# Refining an antibody Fv against riboflavin kinase

The target is riboflavin kinase from Devosia riboflavina: MGIRLSGCVIHGDKRGRKLGFPTANLSIAPGVELPPDGVYSCIVWLPGQTTHHGATASVGNNPTFDDVKERRVEIYIHDFDGTLYGHELNICLLTRLRDMRRFSGLDDLTGQTERDVAQSRAMLAHHALTGLLP

The starting antibody Fv has a heavy chain (HC) and a light chain (LC): VH: QVQLVQSGAEVKKPGASVKVSCKASGYTFTDYYMNWMRQAPGQGLEWMGWINPDSGGTTYADKFQGRVTFTLDTSISTAYMELSRLRSDDTAVYYCARDYDYEGYFDYWGQGTLVTVSS VL: DVVMTQSPLSLPVTLGQPASISCRSSQSLLHRSGKTYLHWYLQKPGQSPQLLIYLGSNRASGVPDRFSGSGSGTDFTLKISRVEAEDVGVYYCMQALQWPYTFGQGTKLEIK

Predicted complex (target, then binder):
Amino acid sequence: MGIRLSGCVIHGDKRGRKLGFPTANLSIAPGVELPPDGVYSCIVWLPGQTTHHGATASVGNNPTFDDVKERRVEIYIHDFDGTLYGHELNICLLTRLRDMRRFSGLDDLTGQTERDVAQSRAMLAHHALTGLLP
Amino acid sequence: QVQLVQSGAEVKKPGASVKVSCKASGYTFTDYYMNWMRQAPGQGLEWMGWINPDSGGTTYADKFQGRVTFTLDTSISTAYMELSRLRSDDTAVYYCARDYDYEGYFDYWGQGTLVTVSS
Amino acid sequence: DVVMTQSPLSLPVTLGQPASISCRSSQSLLHRSGKTYLHWYLQKPGQSPQLLIYLGSNRASGVPDRFSGSGSGTDFTLKISRVEAEDVGVYYCMQALQWPYTFGQGTKLEIK
């Protein structure tokens, strides 16, 4: 079922909060193969929990910032408003919703994000995901 | 205290490239987008784009697309702007400025870097 | 691109008098969140710009309360209740709703 990944939240998720979509950035270990770039419906397990949350993830090729290449996944956890910095998350990428694209401004970005989240929620509601474990 | 310190003035010939640095201190570098603006002598301000130091993602104003590149060195909390194929109308003071949350309000600016393009 | 139009472009003021600067956008700056993405900056002679007002009406940290911003939609005003010598410089409005961000032409405030 989907593509399983784990990573540490390397940045706070407060940036998108004022726009209604706080995200966490996950550092993915070198050598782990990521799926094609795009926006995904996914599920996530918080540290120490066996129940999952619905989420919407953005997978992209990010440039390295240091001598070591880092890959990052941005994730918006549905109905969650907490701090995850420094925690490890387990996620499962399920359905690819769309390609990455450019935006013309905040209205365009916000509108697309709302549609992505709505599509993610709808996909998760149609699948029997109850009882899935990390 | 937050500071953005830019590299010194540059004189370039048409067709050359310039790379301006912006070194940040006094805050967590990866928490803030870095924006670049320019101001031609006696003129107003023009936004060139931003880089997200967390993801490395960039947005360039269409006018500069294909000529400008934003890069980072997070190990020294420094952002770079490189503008290529310089023309005389690229003569300007170039500014970096930070932005917390996509809202486009720049609470701290670098001191500016004069780039002069002349034959 | 969103066009930002300031008036007046030159504003000579006597010390202690009020001043008012107008800014109009070619399209609404109201975001669906209810926020208005209009900011004001001051560039004092020989200095970098500094933030005065963000999101239409909020004063940035350290900005005196004689500065106020108002307006919504496409029509915005920066007011200075009593001009002081340190207020000299060029005032810019900027929209941050659409990309590219765009500035007004600037209003040069001078003491006469």
């Amino acid at each position: 079922m989907g593509i399983r990944l784990s990573g540490c939240v390397i940045h706070g998720d407060k940036r998108g909060r004022k726009l209604g979509f706080p995200t966490a950035n996950l550092s993915i270990a070198p050598g782990v193969e990521l799926p094609p770039d795009g926006v995904y419906s996914c599920i996530v397990w918080l540290p120490g929990q066996t129940t999952h949350h619905g989420a919407t993830a953005s997978v992209g090729n990010n440039p390295t910032f240091d001598d070591v290449k880092e890959r990052r996944v941005e994730i918006y956890i549905h109905d969650f408003d907490g701090t995850l910095y420094g925690h490890e998350l387990n996620i499962c990428l399920l359905t690819r919703l769309r390609d990455m694209r450019r935006f013309s401004g905040l209205d365009d970005l916000t509108g697309q994000t709302e549609r992505d989240v709505a599509q993610s929620r709808a996909m998760l509601a149609h699948h029997a995901l109850t009882g899935l474990l990390p | 205290q937050v500071q953005l310190v830019q590299s010194g003035a540059e004189v370039k010939k048409p067709g050359a490239s310039v790379k301006v640095s912006c070194k940040a201190s006094g805050y967590t570098f990866t928490d803030y987008y870095m924006n670049w603006m320019r101001q031609a002598p006696g003129q107003g301000l023009e936004w060139m784009g931003w880089i997200n130091p967390d993801s490395g993602g960039t947005t360039y104003a269409d006018k500069f697309q294909g000529r400008v590149t934003f890069t980072l060195d997070t190990s020294i909390s420094t952002a770079y702007m490189e503008l290529s194929r310089l023309r005389s109308d690229d003569t300007a003071v170039y500014y970096c400025a930070r932005d917390y949350d996509y809202e486009g309000y720049f609470d701290y600016w670098g001191q500016g870097t004069l780039v002069t393009v002349s034959s | 691109d969103v066009v930002m139009t300031q008036s007046p472009l030159s504003l000579p003021v006597t010390l202690g008098q009020p001043a008012s600067i107008s800014c109009r956008s070619s399209q609404s700056l109201l975001h669906r969140s209810g926020k208005t993405y209009l900011h004001w900056y001051l560039q004092k002679p020989g200095q970098s710009p500094q933030l005065l007002i963000y999101l239409g009406s909020n004063r940035a940290s350290g900005v005196p309360d004689r500065f106020s911003g108002s307006g919504s939609g496409t029509d915005f005003t920066l007011k200075i209740s009593r001009v002081e010598a340190e207020d000299v410089g060029v005032y810019y409005c900027m929209q941050a709703l659409q990309w590219p961000y765009t500035f007004g032409q600037g209003t040069k405030l001078e003491i006469k």

Numbering runs sequentially along each chain, and residues without an HC or LC label belong to the target. At the outset, the HC loops meet a basic helix bearing R15 and K18, with CDR-H2 reaching H11, N25 and R72. The LC covers the F103–G105 loop and the helix from L106 to E114. All structures and outcomes here are computed predictions, untested by experiment.

Each variant is built on, and compared with, the best design so far, called the baseline.

## The basic helix and the LC loops

The variant HC D99E/Y100G with LC Q98R gives a slight gain in predicted affinity. HC D99 has no steady contact, whereas the longer glutamate forms a salt bridge with R15. HC G100 gives up the tyrosine's glancing contact with K14 and R15, and LC R98 turns a faint touch on S104 into a hydrogen bond. The pose shifts, and HC D31 pairs with K14. No single mutation can be credited, and all three enter the baseline.

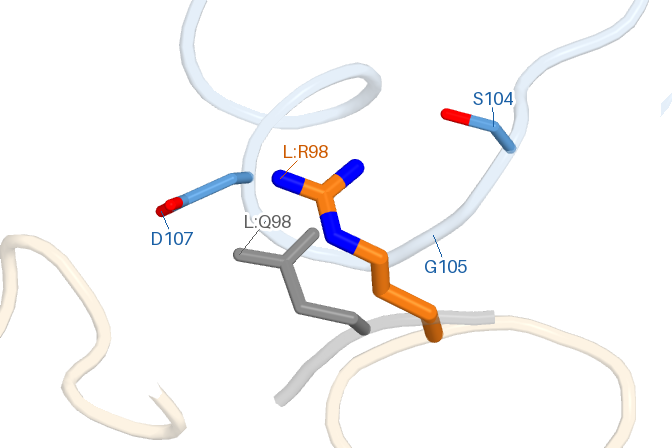
LC Q98R is shown beside S104, G105 and D107, with the old side chain gray, the new one orange and target residues blue. In every panel, a dashed line is a polar contact in that particular model; the text counts only contacts that most of the models share.

If the binder takes on HC Y33W with LC R98Q, its predicted engagement with the target is impaired. Both aromatics at HC 33 lie against R15, while LC Q98 loses the hydrogen bond to S104. Either that loss or the bulkier ring could be responsible. The baseline stays.

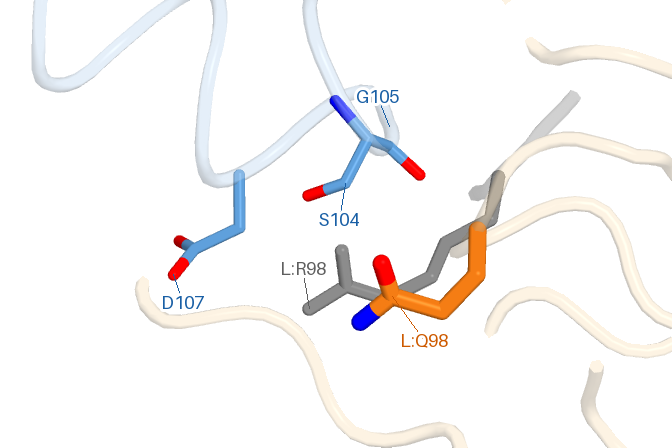
LC R98Q is shown with target S104, G105 and D107.

After LC S33Y/K35E/R98Q, the modelled affinity is higher. LC S33 has no steady partner, but the tyrosine rests on T110 and E114 and hydrogen-bonds to E114. Its length and hydroxyl plausibly suit this polar helix face. LC K35E removes a positive charge near K18, and LC R98Q again gives up the S104 bond. This variant becomes the baseline.

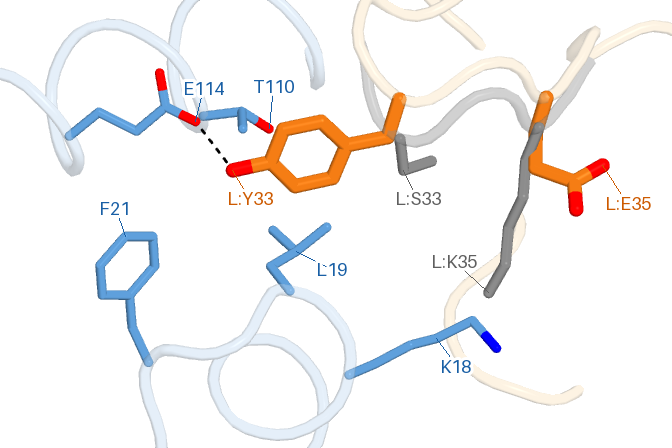
LC S33Y/K35E is shown with target K18, T110 and E114.

Per the model, HC E99D/G100Y with LC E35K probably leaves recognition intact. The R15 salt bridge disappears, HC Y100 grazes K14, and LC 35 has no steady contact either way. In a shifted pose, HC Y33 gains a hydrogen bond to D13 as HC D54 loses one to H11. The baseline is kept, but this variant is simply the starting design plus LC S33Y, which suggests that the tyrosine supplies most of the progress so far.

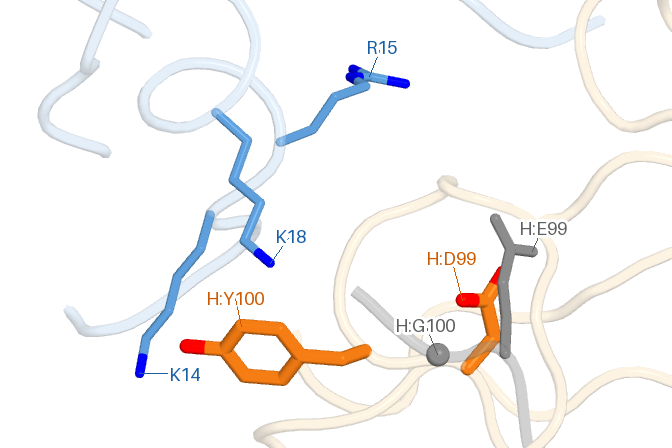
HC E99D/G100Y is shown with target K14, R15 and K18.

## CDR-H3 and CDR-L3 around K18 and L106

Combining HC G104D with LC E35K/L97Y brings a large loss in predicted affinity. LC Y97 keeps the leucine's backbone hydrogen bond to L106 and its contact with D107, and LC 35 remains unengaged. Where glycine had no partner, HC D104 pairs with K18. The pose shifts, HC E99 switches from R15 to K18, and HC E103 loses its K18 salt bridge. LC R32 also loses a hydrogen bond to D107. The variant is dropped.

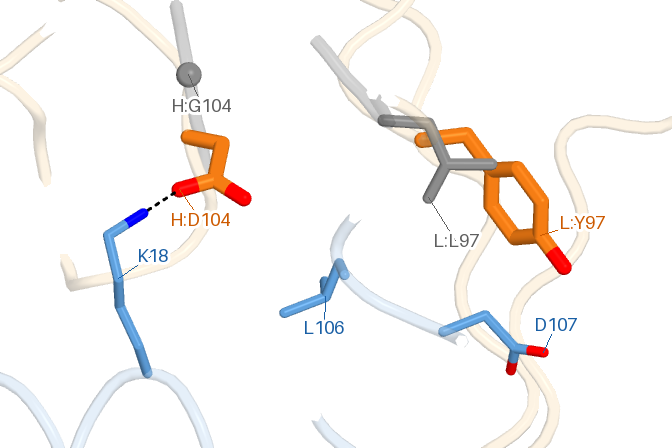
LC L97Y and HC G104D are shown with target K18, L106 and D107.

With only HC G104D and LC E35K, engagement is expected to be preserved. HC D104 again gains a salt bridge to K18 as HC E103 loses one, apparently an even trade, and the baseline stays. The comparison points to LC L97Y as the cause of the previous loss, perhaps because the larger ring cannot fit without moving the binder.

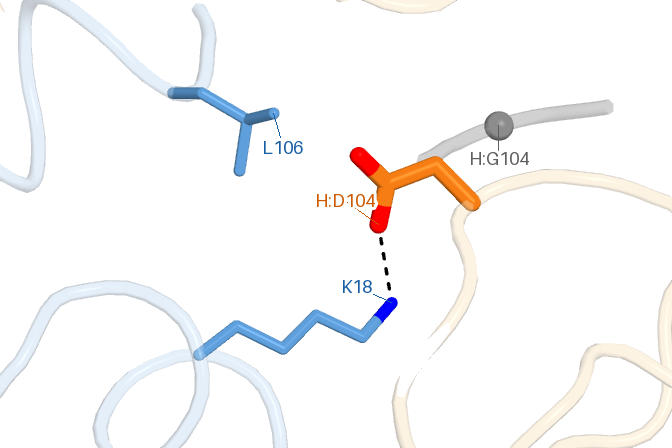
HC G104D is shown with target K18 and L106.

After LC E35K/A96H, the computed affinity is lower. LC H96 presses against L106, where alanine has no steady contact, and LC K35 brushes K18. HC D54 loses its H11 hydrogen bond. Both that loss and LC E35K also occur in neutral variants, so the histidine is the likelier cause, possibly too bulky or polar beside a leucine. Neither mutation is kept.

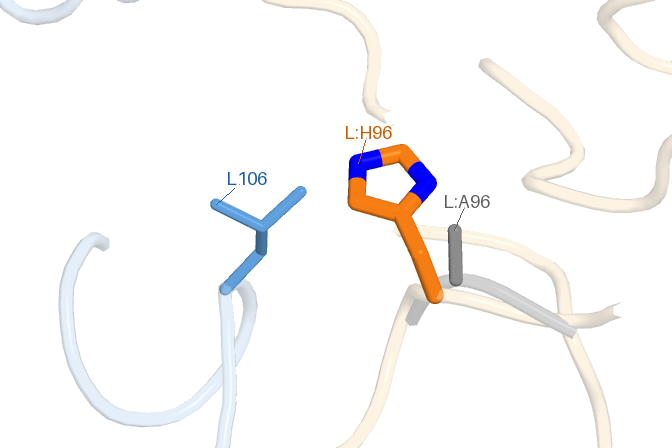
LC A96H is shown with target L106.

## CDR-H2 around H11 and R72

Per the model, HC N52Y with LC E35K probably enhances recognition. HC N52 has no steady contact in the baseline, and the tyrosine only skims K14. Meanwhile, LC K35 puts a like charge near K18, and HC D54 lets go of H11. These contacts do not explain the gain. Both mutations enter the baseline.

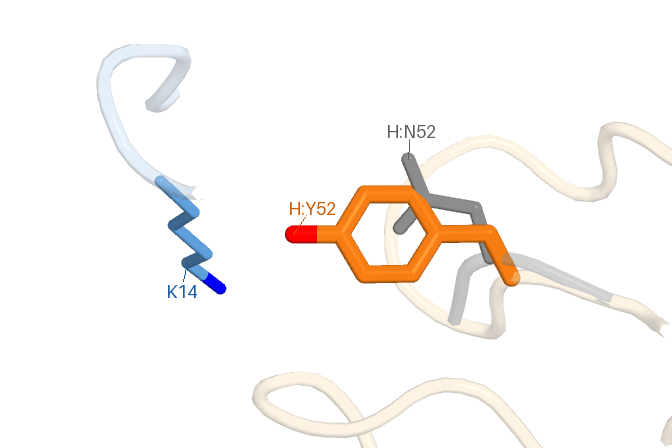
HC N52Y is shown with target K14.

The variant HC S55D/G56S leaves predicted affinity about level. HC D55 replaces faint contacts with backbone hydrogen bonds to N62 and R72 and lies against R72, while HC 56 trades a light touch on T64 for one on N62. The new carboxylate also approaches E74, and repulsion may cancel the benefit. The baseline stands.

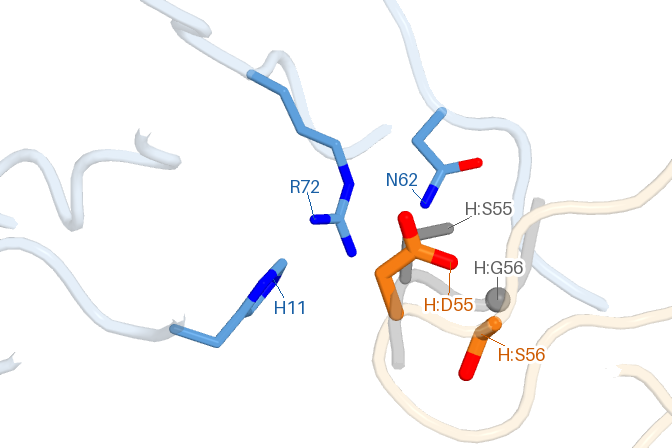
HC S55D/G56S is shown with target H11, N62 and R72.

If the binder takes on HC S55E alone, its modelled engagement is preserved. Unlike serine, the glutamate settles against G12, D13 and F65 and hydrogen-bonds to N25 and the D13 backbone. However, it also nears E74, the pose shifts, and HC D101 loses its salt bridge to K18. New contacts in one loop may be paid for in another, and the mutation is not kept.

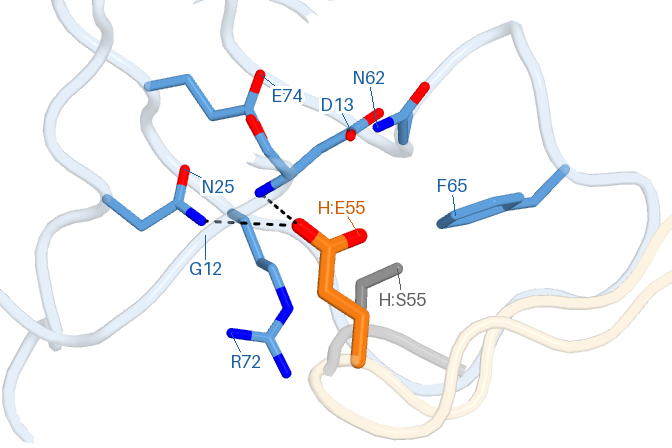
HC S55E is shown with target G12, D13, N25, F65 and E74.

After HC S55E/D62Q, the predicted affinity is about the same. Here HC E55 contacts F65 and forms a salt bridge with R72, though it still sits near E74. In the framework, HC Q62 drops a marginal contact with R102. The baseline is unchanged.

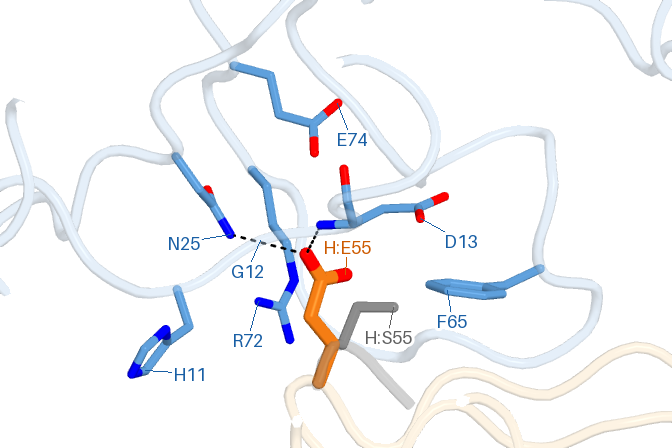
HC S55E is shown with target F65, R72 and E74.

## The S104 loop and the HC loops

The model suggests that HC Y52N with LC Q98Y enhances recognition. HC N52 gives up the faint K14 contact, and LC Y98 only grazes S104 and G105, as the glutamine does. LC R32 gains a hydrogen bond to the D107 backbone, so the effect may be indirect; contacts at the mutated positions do not explain it. This variant becomes the baseline.

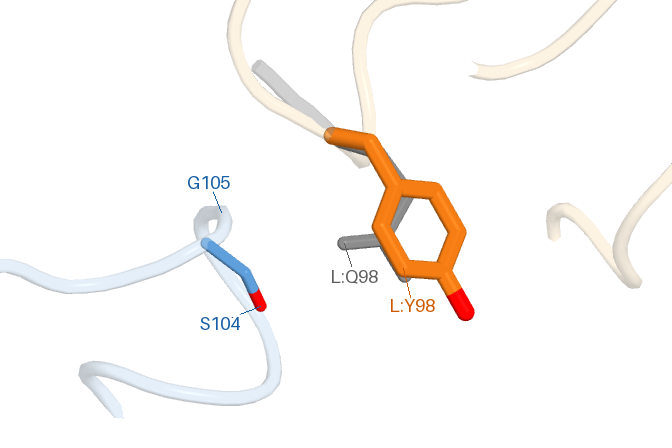
LC Q98Y is shown with target S104 and G105.

The variant HC S55E/Q65E roughly matches the baseline in predicted affinity. HC E55 turns a faint contact with R72 into a salt bridge, while HC 65 has no steady partner before or after. The ion pair may barely repay the cost of stripping water from its charges. Neither mutation is carried forward.

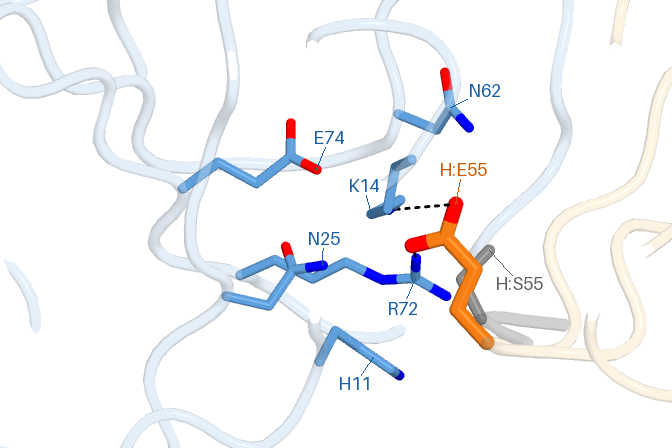
HC S55E is shown with target H11, R72 and E74.

If the binder takes on LC Y98S, its engagement is expected to be impaired. Serine touches S104 and G105 as lightly as tyrosine does. Elsewhere, LC R32 loses its bond to the D107 backbone and HC D101 no longer rests on K18, although other HC contacts form with H11, D13 and R15. This single mutation supports a role for the tyrosine, perhaps in positioning nearby loops, and LC Y98 stays.

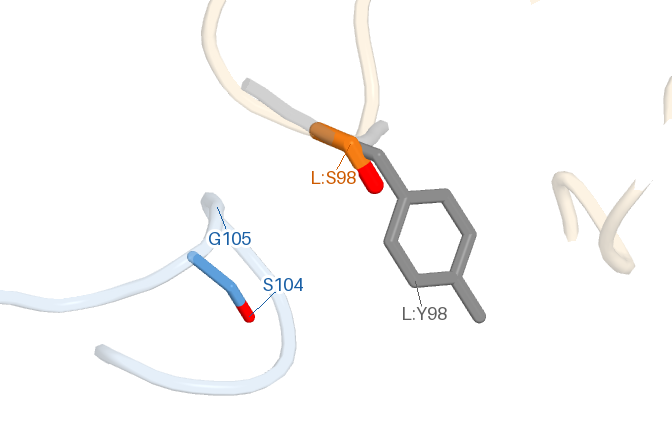
LC Y98S is shown with target S104 and G105.

After HC S55E/Q65E/G104L, the computed affinity is slightly lower. HC E55 now lies against H11, HC E65 stays unengaged, and HC L104 adds a contact with L106. HC E99 pairs with R15, but HC D101 and HC E103 both lose their packing against K18. Since HC S55E/Q65E is neutral, the leucine probably accounts for the decline, perhaps by unsettling CDR-H3. The baseline stays.

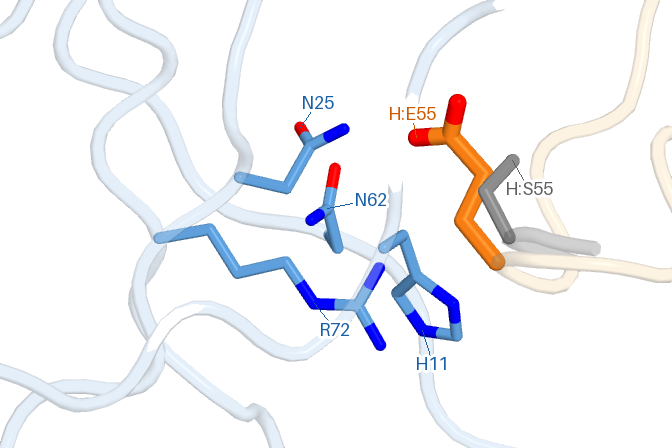
HC S55E is shown with target H11, N25, N62 and R72.

## The whole interface

The best design carries HC D99E/Y100G and LC S33Y/Q98Y. It is predicted to be far better than the start, and its interface is modelled with confidence.

Its sequence is: VH: QVQLVQSGAEVKKPGASVKVSCKASGYTFTDYYMNWMRQAPGQGLEWMGWINPDSGGTTYADKFQGRVTFTLDTSISTAYMELSRLRSDDTAVYYCAREGDYEGYFDYWGQGTLVTVSS VL: DVVMTQSPLSLPVTLGQPASISCRSSQSLLHRYGKTYLHWYLQKPGQSPQLLIYLGSNRASGVPDRFSGSGSGTDFTLKISRVEAEDVGVYYCMQALYWPYTFGQGTKLEIK

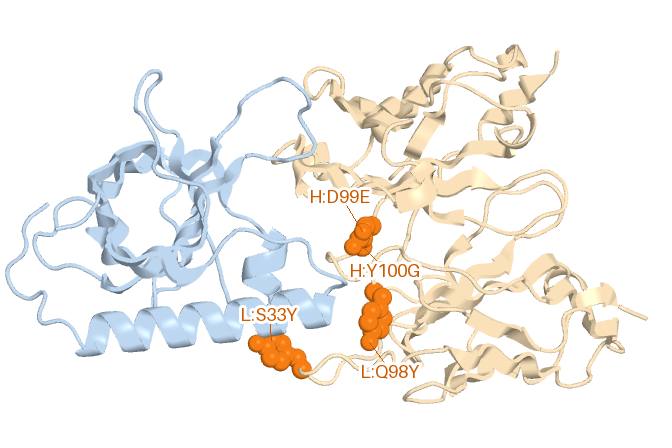
The final complex is shown with the target pale blue, the binder pale orange and side chains that differ from the start as orange spheres.

The predictions favor acidic HC residues facing the basic helix: HC D31 at K14, and HC D101 and HC E103 at K18, with the ring of HC Y102 against K14 and R15. HC D54 adds a hydrogen bond to H11. Around F103–L109 they favor hydrophobic packing by LC Y37 and LC W99, with backbone hydrogen bonds from LC L97 and LC W99. LC H31 and LC R32 supply polar partners for D107, T110 and E114.

The best-supported additions are tyrosines at LC 33, which reaches T110 and E114, and at LC 98, where the benefit seems indirect. Extra acids at HC 55 or HC 104 add contacts without a predicted gain. The predictions disfavor serine at LC 98 and more bulk around L106: most strongly tyrosine at LC 97, probably histidine at LC 96, and mildly leucine at HC 104.